# Side-chain substitutions in a minibinder against human C11orf68

Target, the human UPF0696 protein C11orf68: EDGFTAEHLAAEAMAADMDPWLVFDARTTPATELDAWLAKYPPSQVTRYGDPGSPNSEPVGWIAVYGQGYSPNSGDVQGLQAAWEALQTSGRPITPGTLRQLAITHHVLSGKWLMHLAPGFKLDHAWAGIARAVVEGQLQVAKVSPRAKEGGRQVICVYTDDFTDRLGVLEADSAIRAAGIKCLLTYKPDVYTYLGIYRANRWHLCPTLYESRFQLGGSARGSRVLDRANNVELT

Starting design, an 85-residue minibinder: SPEEIREEIEELLEKAEELLEEAEKLFKEGVDPRKAKELLMEVFKLLWEALRLAEKLGNEELLERAYELIRRAWELLLKLRELLK

A model of the two together, with the target as the first chain:
Amino acid sequence: EDGFTAEHLAAEAMAADMDPWLVFDARTTPATELDAWLAKYPPSQVTRYGDPGSPNSEPVGWIAVYGQGYSPNSGDVQGLQAAWEALQTSGRPITPGTLRQLAITHHVLSGKWLMHLAPGFKLDHAWAGIARAVVEGQLQVAKVSPRAKEGGRQVICVYTDDFTDRLGVLEADSAIRAAGIKCLLTYKPDVYTYLGIYRANRWHLCPTLYESRFQLGGSARGSRVLDRANNVELT
Amino acid sequence: SPEEIREEIEELLEKAEELLEEAEKLFKEGVDPRKAKELLMEVFKLLWEALRLAEKLGNEELLERAYELIRRAWELLLKLRELLK
Repeated sequence: EDGFTAEHLAAEAMAADMDPWLVFDARTTPATELDAWLAKYPPSQVTRYGDPGSPNSEPVGWIAVYGQGYSPNSGDVQGLQAAWEALQTSGRPITPGTLRQLAITHHVLSGKWLMHLAPGFKLDHAWAGIARAVVEGQLQVAKVSPRAKEGGRQVICVYTDDFTDRLGVLEADSAIRAAGIKCLLTYKPDVYTYLGIYRANRWHLCPTLYESRFQLGGSARGSRVLDRANNVELT
Repeated sequence: SPEEIREEIEELLEKAEELLEEAEKLFKEGVDPRKAKELLMEVFKLLWEALRLAEKLGNEELLERAYELIRRAWELLLKLRELLK
């Protein structure tokens, strides 16, 4: 039994947003301190609720790194939610274009590349590579989930400012690959997250906009990227 | 039996609605948003189980009731996130 629905997993992720975060903020912290911070808080050892023997004694919702250019802007999320409620009762069709327009209208344009890795060296190494790319300015913001008591895969989220800016999204994919990441990446706009729309939803929407697969030697970007909405390879 | 499963779903939905109403009240009053969050997480656990059983039974009315409560719970969760973040 899988034990969880997409809605339950999404609710747990949103709840984690409300707990304390462990943050390396390049806007206020010298880059030379990053390696020590990474060694102190490897995501495979930081626990969600502060287990005995872990580096944290209090709950941690997320571990994050903010780049020099990070400027938080979540947009008009409250207005987005209100418009979404009105749309659901309007009788108008709900399509990917509808969600895109809602996101544009309410300036909820951020999105993220996601990767799922088991706890251990591969996760910690991947996170360290991503964190360095953020501090060096190739990426803007990233976060990683802490270790849960049940175990299981953890997630690294690498954010971009505007999911409608295809070039910017593809540049972030390239930067992730340059950091040595070879696993499958999926890209999800934040509009789907804020509205609670996940893979199994009653509108049959696909929240994954792009998939990126590592490609040895075949592409200047180092990956093969598929546009899931149009079933078209972009690279 | 299908009737026993239906009754279990209805009990889960009733309890979830009771807890959701309590969480909504706590949020509106501004008294204990952390408690409202805890109640809301329990609401989602109950609703997940109700949805799982309703899908197994194939009952469209119970599915719609579960989805409506999920919608209300998600709306409150987003409001709590904005408050507690």

The site centers on a target helix bearing A11, M14, A15 and M18, flanked by acidic D17 and D19. It extends to V77, Q81 and E85, and to the stretch from T193 to R202. Binder helix 2 lays M41, F44 and W48 along the central helix, while helix 3 sets W74 among target A10, A11, M14 and Y198. All structures and effects on binding described here come from computation, not experiment.

## Round 1: L51I/E60R

L51I/E60R scores slightly below the starting design. Binder L51 only grazes target E7, and isoleucine finds no lasting partner. Position 60 makes no steady contact with either side chain. The salt bridge from binder E64 to target R202 also disappears, which may explain the dip.

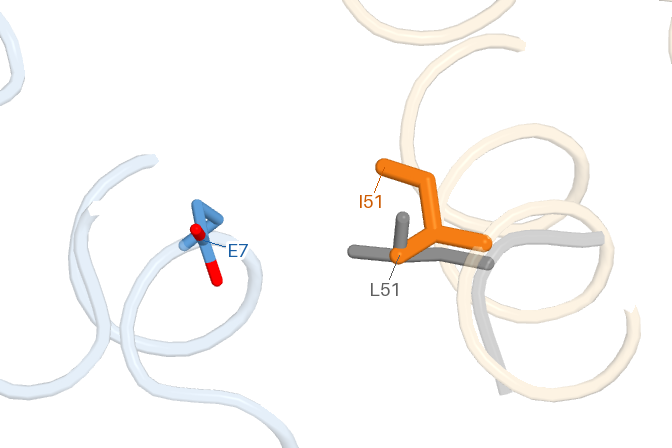
L51I near target E7, with the old side chain in gray, the new one in orange and the target in blue. Throughout, dashed lines are the polar contacts of just the one model drawn; the text follows the consensus of the predictions, so the two can differ.

## Round 2: K45L/E60R

With K45L/E60R, predicted binding is slightly weaker, so the starting design remains the running best. Leucine rests against target H8, which lysine only brushed, and binder L51 gains contact with target F4. These added contacts do not explain the decline.

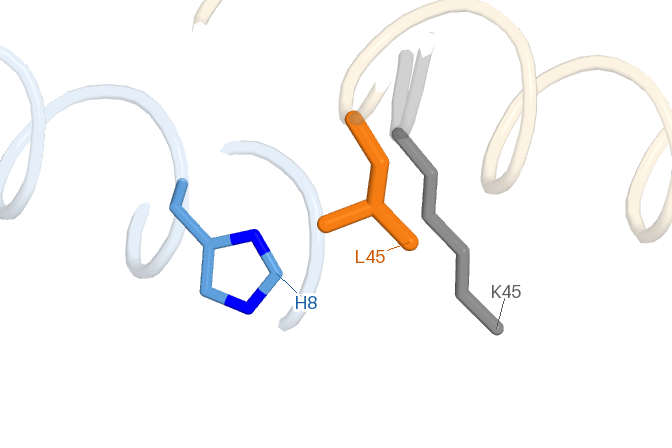
K45L beside target H8.

## Round 3: F44L/E60R

F44L/E60R ranks slightly higher and becomes the running best. Phenylalanine sat against target A11, whereas the smaller leucine hardly reaches it. Binder L51 picks up target F4, and binder W74 loses target L195. R60 still has no steady partner and appeared in both earlier setbacks, so leucine is the likelier contributor.

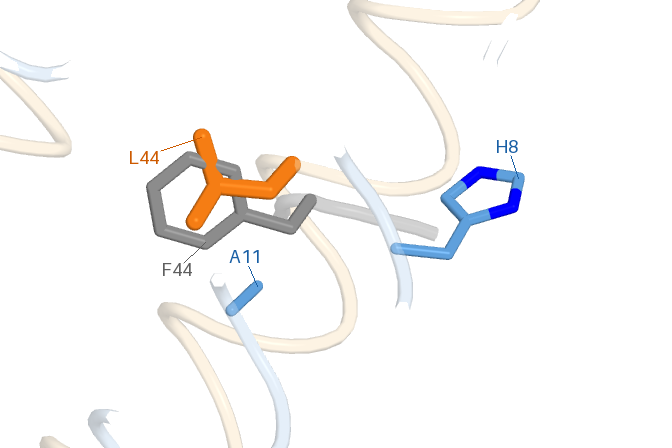
F44L with target H8 and A11.

## Round 4: L44F/W48M

L44F/W48M gives a slightly poorer predicted binder and is dropped. On helix 2, methionine keeps the tryptophan's contacts with target F4, E7 and H8 but not A11, which the restored phenylalanine now covers. Either the missing indole ring or the added bulk at 44 could be responsible.

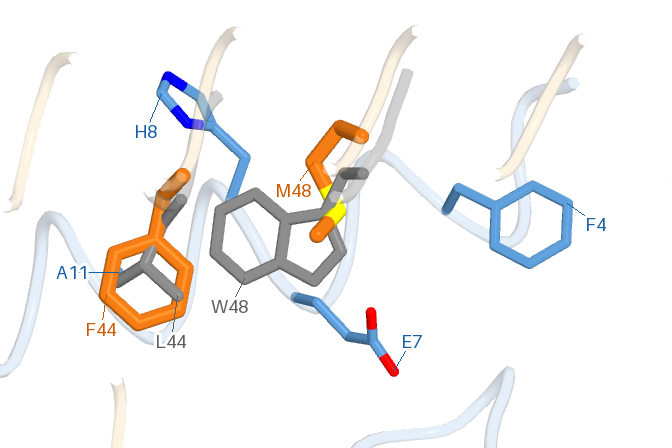
W48M and L44F with target F4, E7, H8 and A11.

## Round 5: E38R/L44F

Predicted affinity is lower for E38R/L44F, and the running best stands. Position 38 on helix 2 has no steady target contact with either charge. Phenylalanine again meets target A11, and binder K37 gains a hydrogen bond to the target A15 backbone. The contacts show no clear cause, though F44 is shared with the previous setback.

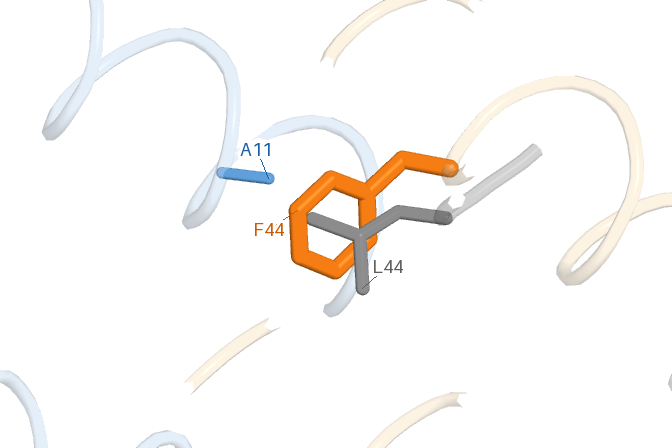
L44F facing target A11.

## Round 6: K37R/E75R

K37R/E75R scores far above the running best and replaces it. On helix 2, R37 keeps the lysine's contact with target M18 and salt bridge to D19, while also reaching A15 and hydrogen bonding to its backbone. It remains near the positive target R48. On helix 3, E75 placed a negative charge beside target E85, and arginine turns that pairing into a salt bridge.

Binder K45, L80 and K85 also gain contacts with target H8, M18 and S74, respectively. Both substitutions make chemical sense, but their shares of the gain cannot be separated.

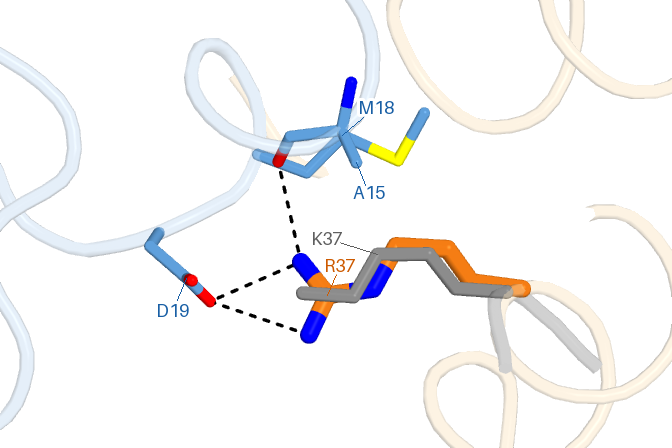
K37R with target A15, M18 and D19.

## Round 7: L26K/I70V

L26K/I70V leaves predicted binding essentially unchanged and is not kept. Neither position 26 on helix 1 nor 70 on helix 3 engages the target, before or after. Elsewhere, binder R52 trades target F4 for a salt bridge with E1, while binder R71 and K85 lose contacts, with little net effect.

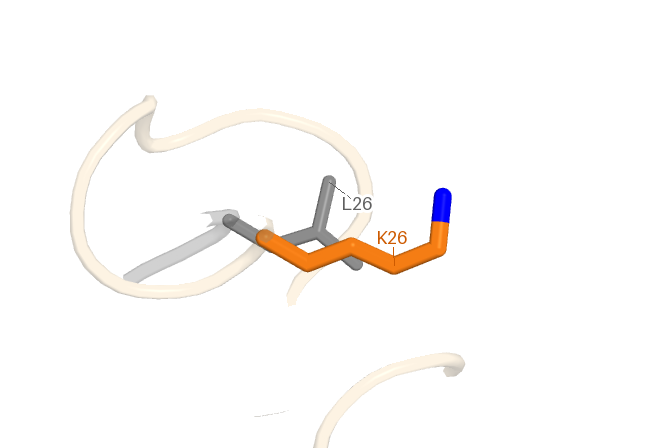
L26K, with no target residue near enough to draw.

## Round 8: L44F

L44F alone ranks far lower, so leucine stays. The ring regains contact with target A11, but binder M41 loses A11, and binder R37 loses its packing and backbone hydrogen bond at target A15. This round isolates position 44. A plausible reading is that the larger, rigid ring keeps neighboring helix 2 residues from settling against the target.

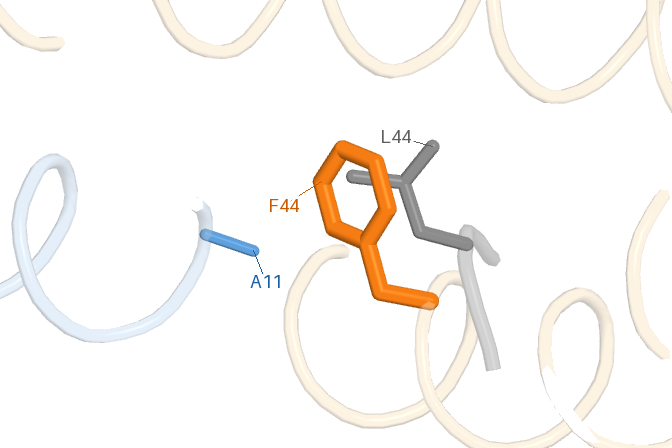
L44F next to target A11.

## Round 9: E64D/R71K

Predicted binding is weaker with E64D/R71K, and both substitutions are discarded. On helix 3, the shorter D64 retains the salt bridge to target R202, and K71 adds one to target E85. However, binder W48 loses target A11, binder L78 loses target V77, and binder W74 loses its hydrogen bond to the target Y194 backbone. These losses may outweigh the new charge pair.

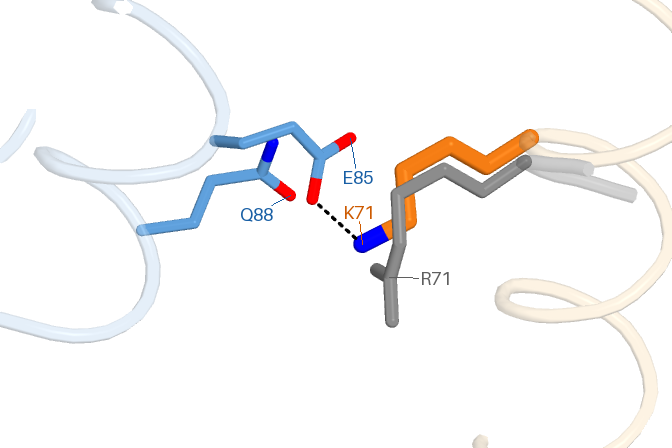
R71K with target E85 and Q88.

## Round 10: L44F/R75M/E82M

L44F/R75M/E82M scores far below the running best and is set aside. M75 gives up the salt bridge to target E85 and lies against Q81 and L195. M82 reaches target V77 and Q78, where glutamate had no steady partner, and F44 returns to target A11. Since L44F alone produces a large drop, the methionines need not be at fault.

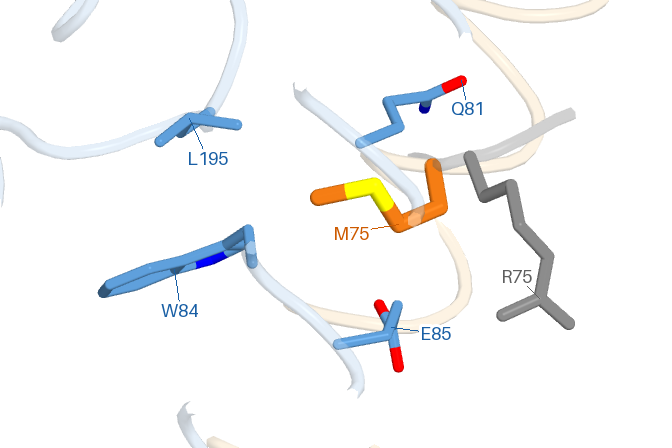
R75M with target Q81, W84, E85 and L195.

## Round 11: Y67W/R71Q/L78V

Y67W/R71Q/L78V is a better predicted binder and becomes the running best. Where tyrosine met only target R202, the broader tryptophan spans A200, N201 and R202. The other helix 3 changes reduce direct contact: Q71 leaves target E85 and just skims W84, while V78 keeps target Q81 and Y194 but releases M14 and V77.

Nearby, binder R75 gains a backbone hydrogen bond with target Q81, and binder E82 meets V77. Wider coverage of the target loop may drive the gain, but no variant tests W67 alone.

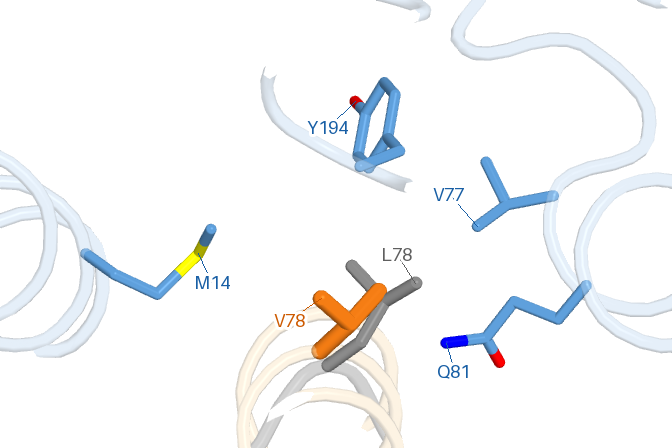
L78V with target M14, V77, Q81 and Y194.

## Round 12: L44F

On this background, L44F lowers predicted affinity, and leucine is retained. As phenylalanine contacts target A11, binder W48 loses that residue and meets target Y198. Binder R34 loses its salt bridge to target D19, and binder W67 parts from target R202. The details differ from round 8, but again suggest that the ring disturbs the surrounding fit.

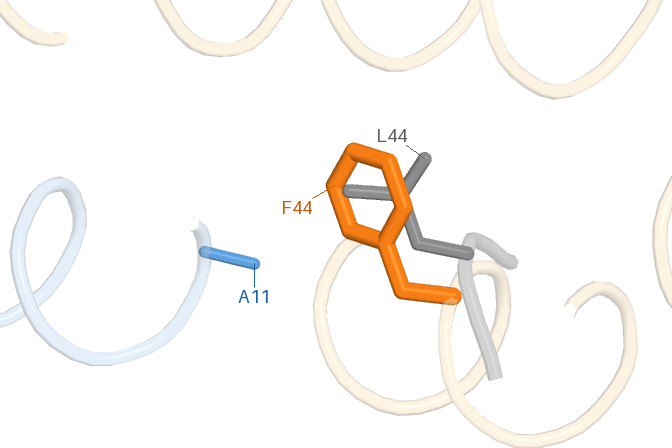
L44F opposite target A11.

## Round 13: K45L/K79R

K45L/K79R ranks about level with the running best, which stays in place. L45 adds contact with target H8, while R79 only brushes target Q81, as lysine did, and E85. Losses elsewhere, including the salt bridge from binder R34 to target D19, may offset any benefit. As in round 2, covering H8 with leucine brings no evident advantage.

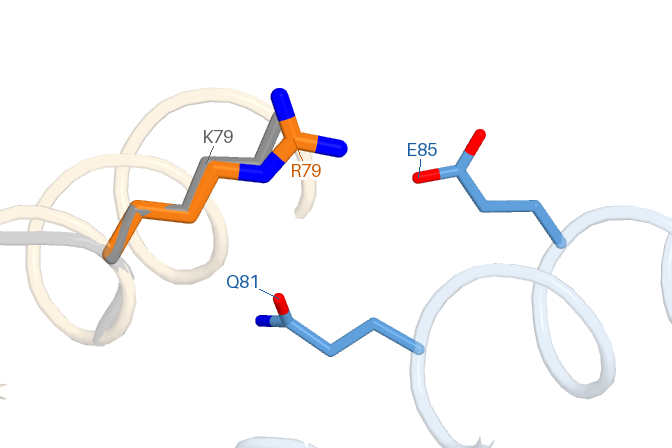
K79R near target Q81 and E85.

## Round 14: W48K/K85H

W48K/K85H makes a poorer predicted binder and is not carried forward. Tryptophan spread across target F4, E7, H8 and A11, whereas lysine holds only F4, adding a hydrogen bond to its backbone. At the binder's C terminus, H85 exchanges a hydrogen bond to target S74 for contact with D17 and W21. Lost aromatic coverage would fit round 4 too, although neither round isolates position 48.

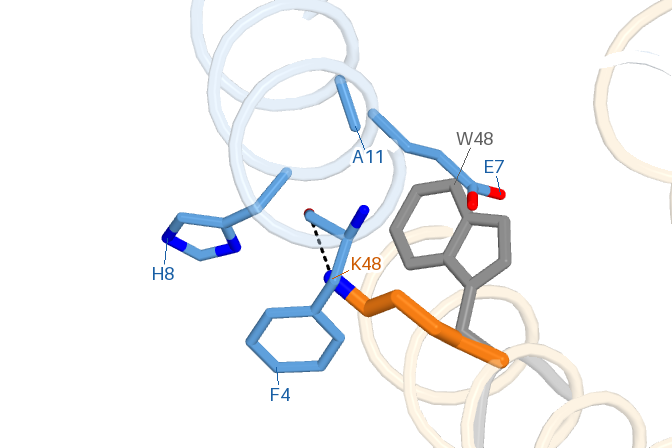
W48K with target F4, E7, H8 and A11.

## Round 15: E64D/R75M

Predicted affinity holds about steady with E64D/R75M, and the running best is unchanged. D64 preserves the salt bridge to target R202. M75 loses the one to target E85, but keeps the backbone hydrogen bond with Q81 and nestles against Q81 and L195. Binder Q71 gains hydrogen bonds to target W84 and the L195 backbone. A positive charge at 75 thus appears dispensable here, perhaps because these contacts compensate.

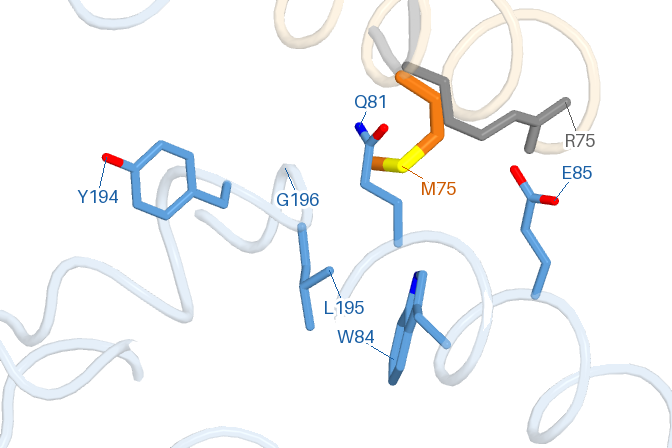
R75M with target Q81, W84, E85, Y194, L195 and G196.

## The final design: K37R/F44L/E60R/Y67W/R71Q/E75R/L78V

The best design overall comes from round 11. It scores far above the start, and its interface is predicted with confidence.

Final sequence: SPEEIREEIEELLEKAEELLEEAEKLFKEGVDPRKARELLMEVLKLLWEALRLAEKLGNRELLERAWELIQRAWRLLVKLRELLK

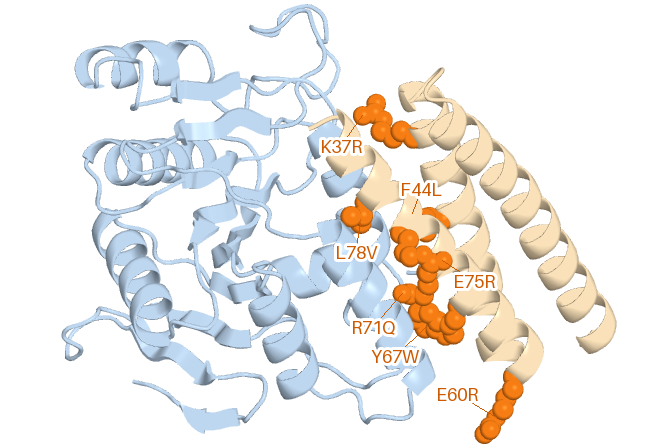
The final complex, with the target pale blue, the binder pale orange and side chains that differ from the start as orange spheres.

## What this target wants from a binder

The predictions favor a nonpolar center ringed by matched charges. Binder M41, W48 and W74 surround target A11, and binder L77, L80 and L84 cover target M18. At the edges, binder R34 and R37 pair with target D19, and binder R81 with target D17. Of these binder positions, only 37 and 48 are varied, so the case for the others rests on modelled contacts.

The firmest preference is leucine over phenylalanine at binder position 44, even though leucine touches the target less. Combined substitutions give more tentative support to arginine at 37, tryptophan at 48, and W67 together with Q71 and V78. Either acidic side chain at 64 can pair with target R202, and either arginine or methionine appears to suit 75.

The predictions argue against phenylalanine at 44 and, less certainly, against a slender replacement for W48 or an acidic residue facing target E85. An added contact is worth judging by what it displaces elsewhere in the interface.